# Antibody recognition of a phosphopantetheine-containing protein

The surface covered by the binder was mostly helical, a hydrophobic patch bordered by acidic side chains and a short basic stretch. It belonged to a phosphopantetheine-containing protein from Enterobacterales, and the binder was an antibody Fv. All the structures and effects described here were predicted by a model, and none was checked by experiment.

Target sequence: MEKYQQVYDTLCEMICDAKDLDASQLSPEMPLPQLKLDSLDYVEMMVLAKREFGVTLNAEMFIEHPNMTLGELCHVLAEQKK

Starting Fv: VH: QVQLQESGPGLVKPSETLSLTCTVSGFSVDDYFLHWVRQAPGKGLEWLGVIILETITHYNTPFTSRLTISVDTSKNQFSLKLSSVTAADTAVYYCARYGRHRPPHWGQGTLVTVSS VL: EIVLTQSPDFQSVTPKEKVTITCRASQSVRKYLHWYQQKPDQSPKLLIKHATKLESGIPSRFSGSGSGTDFTLTINSLEAEDAATYYCQQIFTLRFTFGQGTKLEIK

Predicted starting complex, target first:
């Protein structure tokens, strides 16, 4: 399984659980703001990234890229995944 | 096996700082949501605050001016400091690990008495 | 701030009876509510996660229901070992607050 696909599947599972969505409602092209994530959802993603992929995310990344897509986030994580 | 254990002085004088340490095993203190919760004798559970990924802190409103939670990754510990204590701060103090989607793990609790 | 109000504060109950404890949130917490049991001199023990999901190892006589602002913990056939204090906790916001507790005693 590719690093990108592993990251995408893991993130989608968390997002679907958090927002009561089905995986078919998500796509790599979706900007993160479209998911209507609250501040705790972002912190949970940061914890998940550190725990599952060994990647330290910070809030500045989301502030500097306010229209980052789900796919772009997955690429960042996959490139830095330990 | 995940374990958390509180340690620190059982007696603290009024106006001084209460300091407690939670020593953990089976996980790293820099990867999780880490909480302090207390319970005054005969009273309910009171959430004090959380530290997340060693840097993100949130404190319960009454404690924002007196409470500090910090992490020491080299010792795999996290700690609580509560300044300017009074008798109202007498309680059993628990450390715990939990988030929105992970089951909690609690320490055994340690009683701290604030008394002259 | 989200305030959780439990009812009742105290209840004296007979073994084998059904017991219902409620928790009302001052604003919606969706499904993000836990129920804990605490016996004297012990740490809190998780019973129900996310309002309705029974934690592994907890007897099936315990169940949880509700969402949004109104939540219920039910013990369908009370046993003597269920004498304890019960707490709800919201995990919807980073300020993970608790209800004030409900103490159950055996008659």
């Amino acid at each position: 399984m590719e690093k990108y696909q592993q990251v995408y599947d893991t993130l989608c599972e968390m997002i679907c659980d958090a927002k009561d969505l089905d995986a078919s409602q998500l796509s790599p092209e979706m900007p993160l703001p479209q998911l209507k994530l609250d501040s705790l959802d972002y912190v949970e993603m940061m914890v998940l990234a550190k725990r599952e992929f060994g990647v330290t995310l910070n809030a500045e990344m989301f502030i500097e890229h306010p229209n980052m897509t789900l796919g772009e986030l997955c690429h960042v994580l996959a490139e830095q995944k330990k | 096996q995940v374990q958390l254990q509180e340690s620190g002085p059982g007696l603290v004088k009024p106006s001084e700082t209460l300091s407690l340490t939670c020593t953990v095993s089976g996980f790293s203190v820099d990867d999780y949501f880490l909480h302090w919760v207390r319970q005054a004798p005969g009273k309910g559970l009171e959430w004090l605050g959380v530290i997340i990924l060693e840097t993100i802190t949130h404190y319960n409103t009454p404690f924002t001016s007196r409470l500090t939670i910090s992490v020491d990754t080299s010792k795999n510990q996290f700690s609580l400091k509560l300044s300017s204590v009074t008798a109202a701060d007498t309680a059993v103090y628990y450390c715990a690990r939990y988030g929105r989607h992970r089951p909690p793990h609690w320490g055994q609790g340690t009683l701290v008495t604030v008394s002259s | 701030e989200i305030v959780l109000t439990q009812s009742p504060d105290f209840q004296s109950v007979t073994p084998k009876e059904k017991v219902t404890i409620t928790c009302r949130a001052s604003q919606s917490v969706r499904k993000y509510l836990h129920w804990y049991q605490q016996k004297p001199d012990q740490s809190p023990k998780l019973l129900i996660k996310h309002a309705t999901k029974l934690e592994s190892g907890i007897p099936s006589r315990f169940s949880g229901s509700g969402s949004g602002t109104d939540f219920t913990l039910t013990i369908n056939s009370l046993e003597a070992e269920d004498a304890a204090t019960y707490y709800c906790q919201q995990i919807f916001t980073l300020r993970f607050t608790f209800g004030q507790g409900t103490k159950l005693e055996i008659k």

Antibody residues are marked heavy or light, and numbering runs sequentially along each chain, following no antibody scheme. On the target, L40, V43, M46 and V47 formed the hydrophobic patch, D38, D41 and E44 an acidic border, and K50 and R51 the basic stretch. A separate segment, from M14 to D20, completed the site. Each trial was made from, and compared with, the best design so far, called the reference. At first this was the starting Fv.

## The helical face and its margins

Trial 1 combined heavy L53G/light R30L. Heavy L53, in CDR-H2, lay against target M46, V47 and K50. Light R30, in CDR-L1, formed a salt bridge with target D20 and a hydrogen bond to the backbone of A18, although it sat near the like charge of K19. Predicted affinity fell sharply, and the pair was discarded. The variant could not be placed reliably on the target. Loss of hydrophobic contact, loss of polar bonds or both could have been responsible.

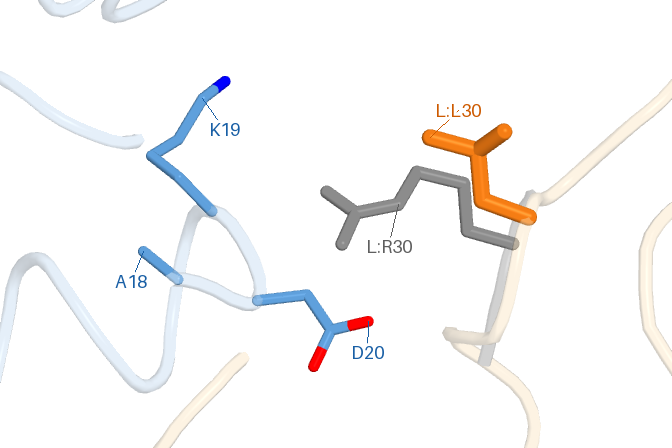
Light R30L is shown near target A18, K19 and D20, with the old side chain gray, the new one orange and the target residues blue. Only one of the repeated predictions is pictured each time, with dashes for its possible hydrogen bonds; some don't hold up in repeat predictions, and the text doesn't count them.

Trial 2 introduced heavy G99K in CDR-H3, where the glycine only grazed target E44. The variant was a far poorer predicted binder and was set aside. No dependable model of its complex emerged. Although lysine complements glutamate in charge, its long side chain probably found too little room here.

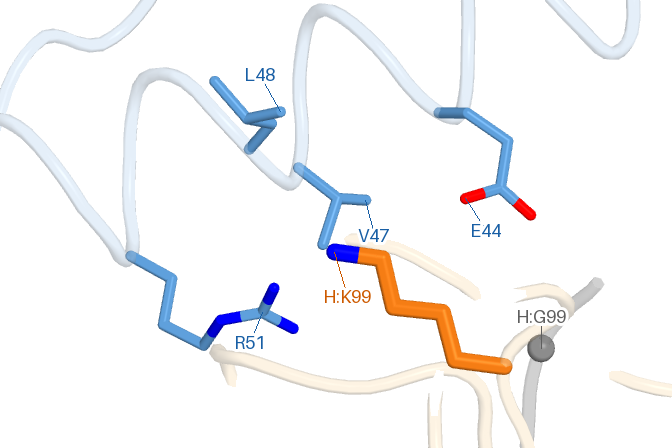
Heavy G99K is shown with target E44, V47, L48 and R51.

Trial 3 tested heavy F33Y/R100V. Heavy F33, in CDR-H1, rested on target L40, V43, E44 and V47. Heavy R100 formed salt bridges with target D38 and D41, lay against L40 and E44, and hydrogen-bonded to E44 through its own backbone. The pair was predicted to destabilize the complex severely and was rejected. The binding geometry was uncertain, and with a hydrophobic contact and a charged network altered together, the trial could not apportion the loss.

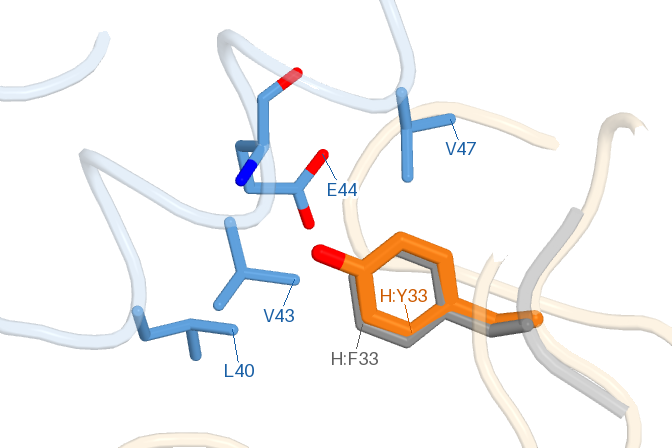
Heavy F33Y is shown with target L40, V43, E44 and V47, with the variant laid onto the reference pose.

Trial 4 made the single mutation heavy F33S, replacing the ring that covered target L40, V43, E44 and V47. This variant was expected to be a much weaker binder, and the reference stood. Its contacts could not be assigned, but a small polar serine would presumably leave much of the hydrophobic patch uncovered.

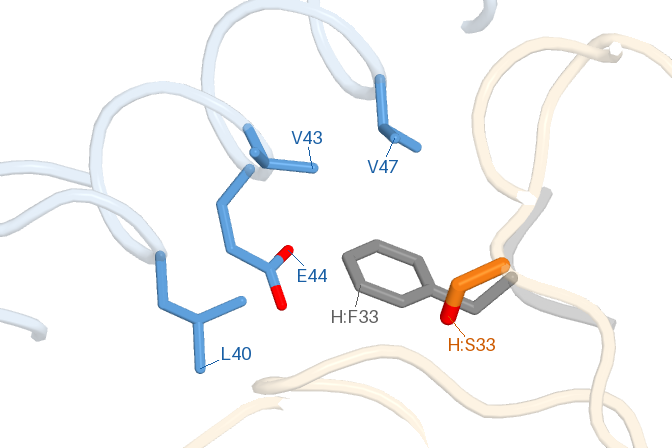
Heavy F33S is superimposed on the reference pose beside target L40, V43, E44 and V47.

Trial 5 placed light T93Y in CDR-L3, where the threonine made only glancing contact with target L40. The mutation was predicted to be deleterious and was not kept. With no trustworthy pose, the cause remained unclear, though the bulky ring may have crowded the edge of the interface.

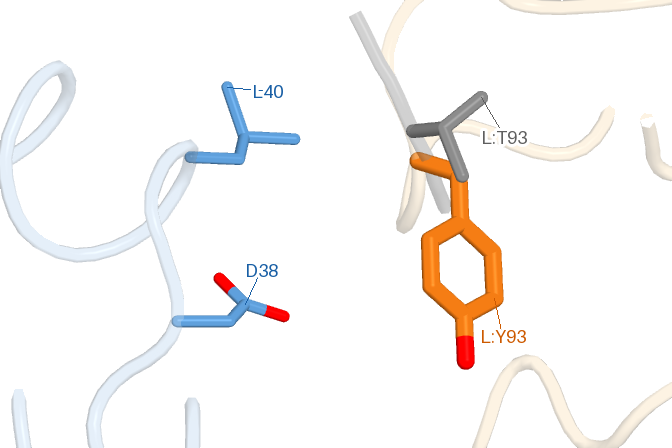
Light T93Y is shown with target D38 and L40.

Trial 6 examined heavy F33Y alone, adding a hydroxyl to the ring that met target L40, V43, E44 and V47. Predicted affinity fell, and phenylalanine was retained. The bound arrangement was unresolved, but the hydroxyl may have been costly to fit or to bury in a largely nonpolar contact. The loss was smaller than in trial 3, which suggested that heavy R100V had done additional harm there.

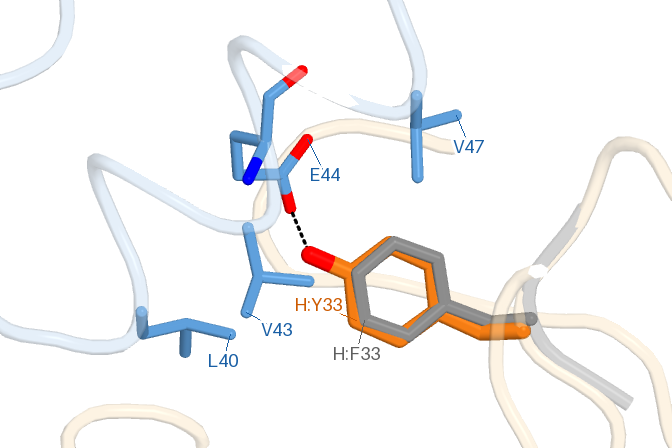
Heavy F33Y is shown against target L40, V43, E44 and V47.

## The charged borders and the hydrophobic patch

Trial 7 made heavy R102K in CDR-H3. The arginine lay against target R51, despite their like charges, and formed a salt bridge with neighbouring E52. The exchange was predicted to be neutral, so the reference was unchanged. Lysine lost both the packing and the salt bridge while remaining close to target R51. Those interactions apparently gave little net benefit.

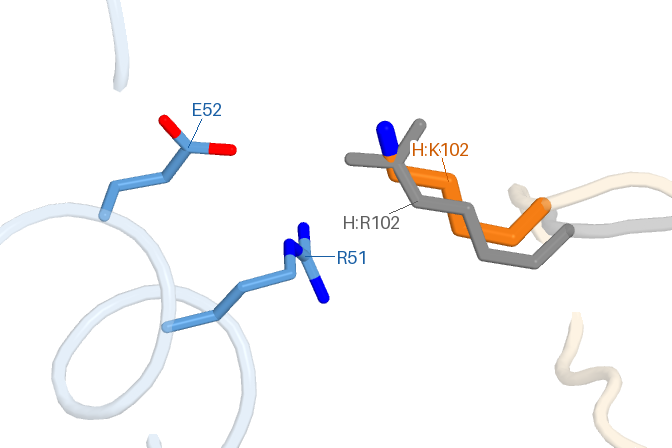
Heavy R102K is shown with target R51 and E52.

Trial 8 introduced heavy F33T at the aromatic contact with target L40, V43, E44 and V47. A large fall in predicted affinity ruled it out. No reliable pose was obtained, but threonine's methyl group was probably no substitute for a broad ring. Serine and threonine had both fared worse than tyrosine, consistent with a need for a sizeable nonpolar surface.

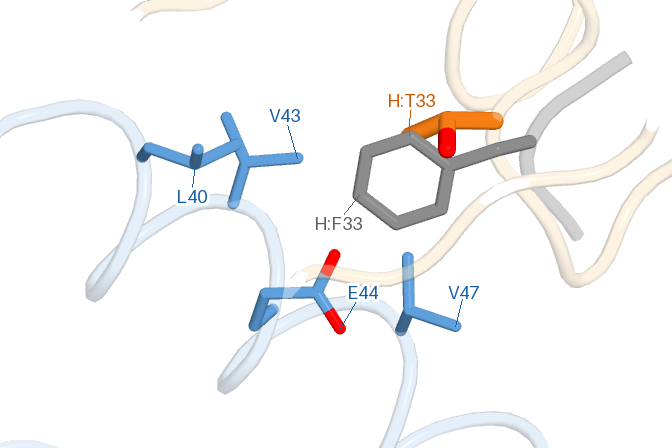
Heavy F33T is shown with target L40, V43, E44 and V47.

Trial 9 tested heavy R100K, replacing the arginine that paired with target D38 and D41 and contacted L40 and E44. The mutation was predicted to be strongly deleterious and was dropped. Although the new contacts could not be established, positive charge alone was evidently insufficient. Arginine's flat guanidinium group can donate hydrogen bonds in several directions, and it may have spanned the aspartates as lysine's amine could not.

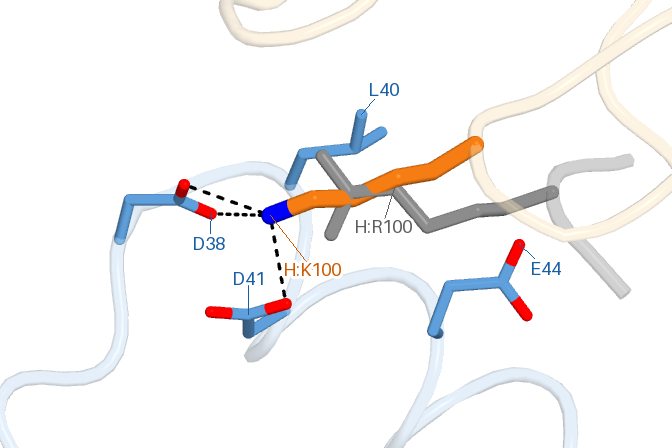
Heavy R100K is shown with target D38, L40, D41 and E44.

Trial 10 made heavy L53F, where the leucine touched target M46, V47 and K50. The result was a much poorer predicted binder, and leucine stayed. The modelled complex was too uncertain to interpret. Since both residues are hydrophobic, the likely difficulty was the size and rigid shape of the ring.

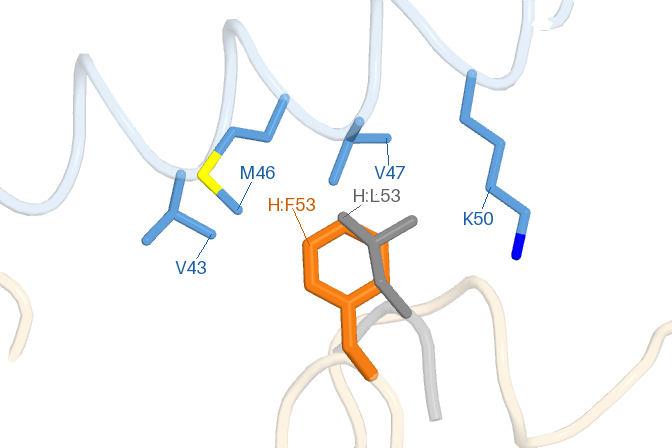
Heavy L53F is shown with target V43, M46, V47 and K50.

Trial 11 introduced heavy D31E in CDR-H1, where the aspartate formed a salt bridge with target K50. Predicted affinity rose, and the variant became the reference. The glutamate gave up that bridge, lay against target R51 and made a backbone hydrogen bond to it. Elsewhere, light F96 gained contact with target L40, and heavy R102 lost its bridge to E52. The longer side chain may have allowed a better fit along the basic stretch, at little cost because heavy D30 still paired with target K50.

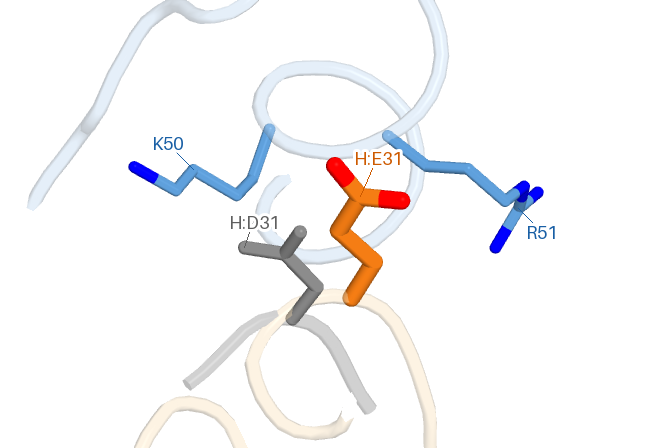
Heavy D31E is shown with target K50 and R51.

Trial 12 tested light K53T in CDR-L2. In the reference, which now carried heavy E31, this lysine formed a salt bridge with target D20. The mutation was predicted to destabilize the complex greatly and was not adopted. Threonine made no lasting contact with the target. The hydrogen bond from heavy E31 to target R51 also disappeared, as did the contact of light F96 with L40. The lysine's reach and charge therefore seemed to help position the whole Fv.

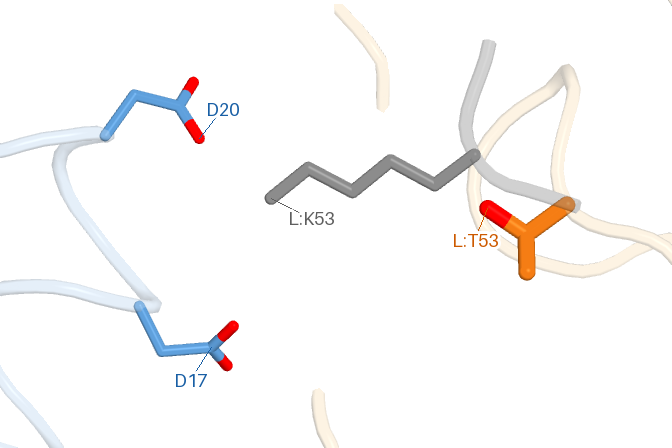
Light K53T is shown with target D17 and D20.

## The helix from L40 to R51

Trial 13 made heavy G99S, at the glycine that scarcely reached target E44. This variant was expected to be a much stronger binder and replaced the reference, carrying heavy D31E with it. The serine formed a hydrogen bond to target E44. Taken with the lysine of trial 2, this suggested a space that could hold a short hydrogen-bond donor but not a long side chain.

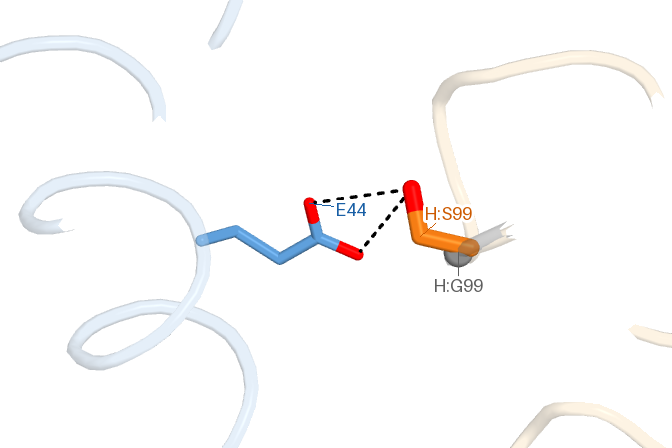
Heavy G99S is shown with target E44.

Trial 14 combined heavy F33W/S99T. The phenylalanine covered target L40, V43, E44 and V47, and the serine hydrogen-bonded to E44. Predicted affinity fell steeply, and neither mutation was retained. Tryptophan touched the same residues as phenylalanine, and threonine kept the hydrogen bond while also pressing against target E44. However, the backbone of heavy R100 lost its own bond to E44. Added bulk at either position may have displaced CDR-H3, but the two effects could not be separated.

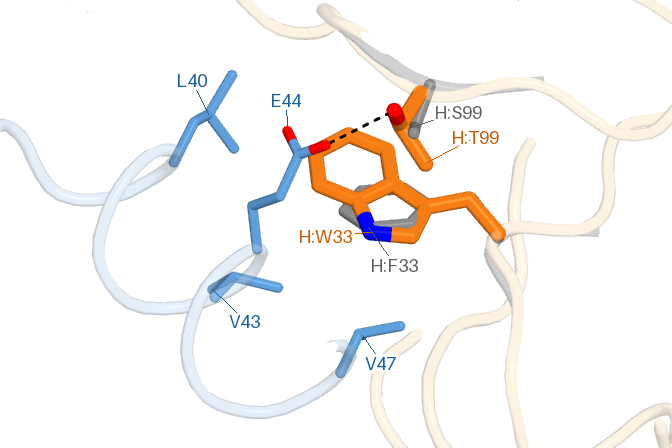
Heavy F33W/S99T is shown with target L40, V43, E44 and V47.

Trial 15 placed heavy I52R in CDR-H2, where the isoleucine sat against target V43. The change was predicted to be highly deleterious, leaving the reference as it was. No credible bound geometry was found. A long, charged side chain was probably ill suited to a valine surface that could not compensate it for shedding water.

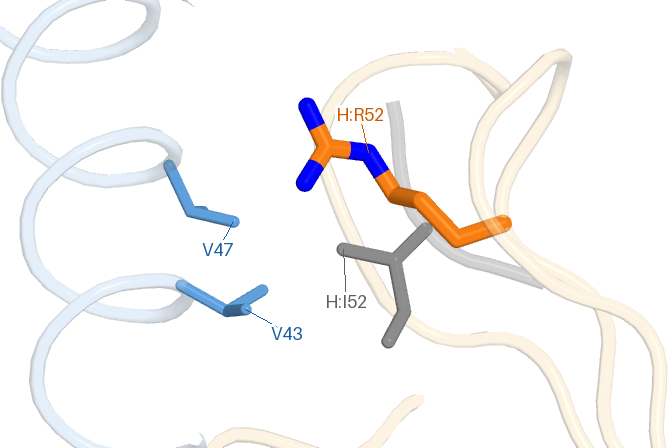
Heavy I52R is shown with target V43 and V47.

Trial 16 combined heavy R102E/light R95P. Heavy R102 still lay against the like-charged target R51, whereas light R95, in CDR-L3, had no persistent target contact. The pair was predicted to be beneficial, and both mutations entered the reference. Heavy E102 formed a salt bridge with target R51, while light P95 remained without a stable contact. Light K31 regained a bridge to target D17 seen in the starting Fv, and light L94 lost contact with L40. Turning repulsion into attraction was a plausible explanation, and it agreed with the neutral result for lysine, which had preserved the charge. An effect of proline on loop shape could not be excluded.

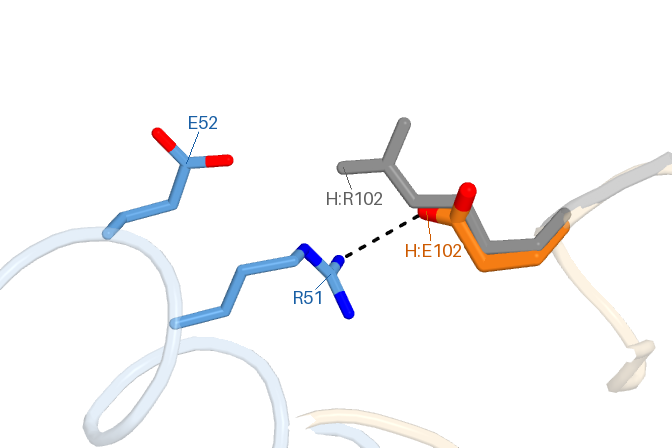
Heavy R102E is shown with target R51 and E52.

## The interface as a whole

The best design of the series came from trial 16 and carried heavy D31E/G99S/R102E with light R95P. It was a far better predicted binder than the starting Fv, and its interface was modelled with confidence.

Final Fv: VH: QVQLQESGPGLVKPSETLSLTCTVSGFSVDEYFLHWVRQAPGKGLEWLGVIILETITHYNTPFTSRLTISVDTSKNQFSLKLSSVTAADTAVYYCARYSRHEPPHWGQGTLVTVSS VL: EIVLTQSPDFQSVTPKEKVTITCRASQSVRKYLHWYQQKPDQSPKLLIKHATKLESGIPSRFSGSGSGTDFTLTINSLEAEDAATYYCQQIFTLPFTFGQGTKLEIK

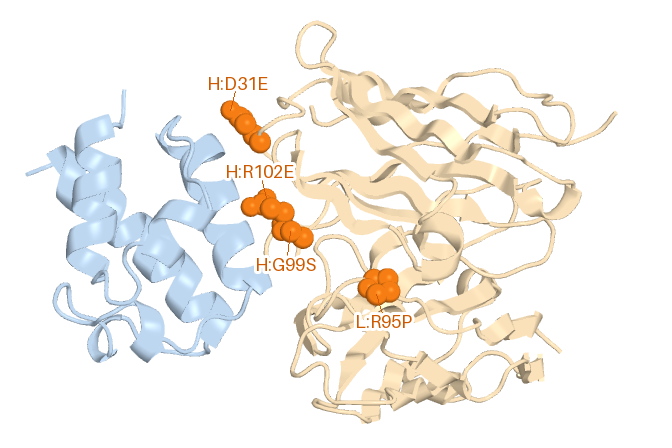
The whole final complex is shown with the target pale blue, the binder pale orange and the side chains that differ from the start as orange spheres.

Over the target's hydrophobic patch, the predictions favored closely fitted nonpolar side chains: phenylalanine at heavy 33, isoleucine at heavy 52 and leucine at heavy 53. Along the acidic border, they favored arginine specifically at heavy 100, facing target D38 and D41, and a small hydrogen-bond donor, serine, at heavy 99, facing E44. Near target D20, lysine was preferred to threonine at light 53, and light R30 and K31 supplied further positive charge, although neither was varied alone. The basic stretch at target K50 and R51 was best met by acidic residues at heavy 30, 31 and 102, with only the preference for glutamate at heavy 31 tested in isolation.

The predictions disfavored small polar or charged residues on the hydrophobic patch, larger rings at heavy 53 and light 93, a long side chain at heavy 99, and removal of the salt bridges to the target's aspartates. Matching charge or hydrophobicity was not enough unless the side chain also had a suitable length and shape.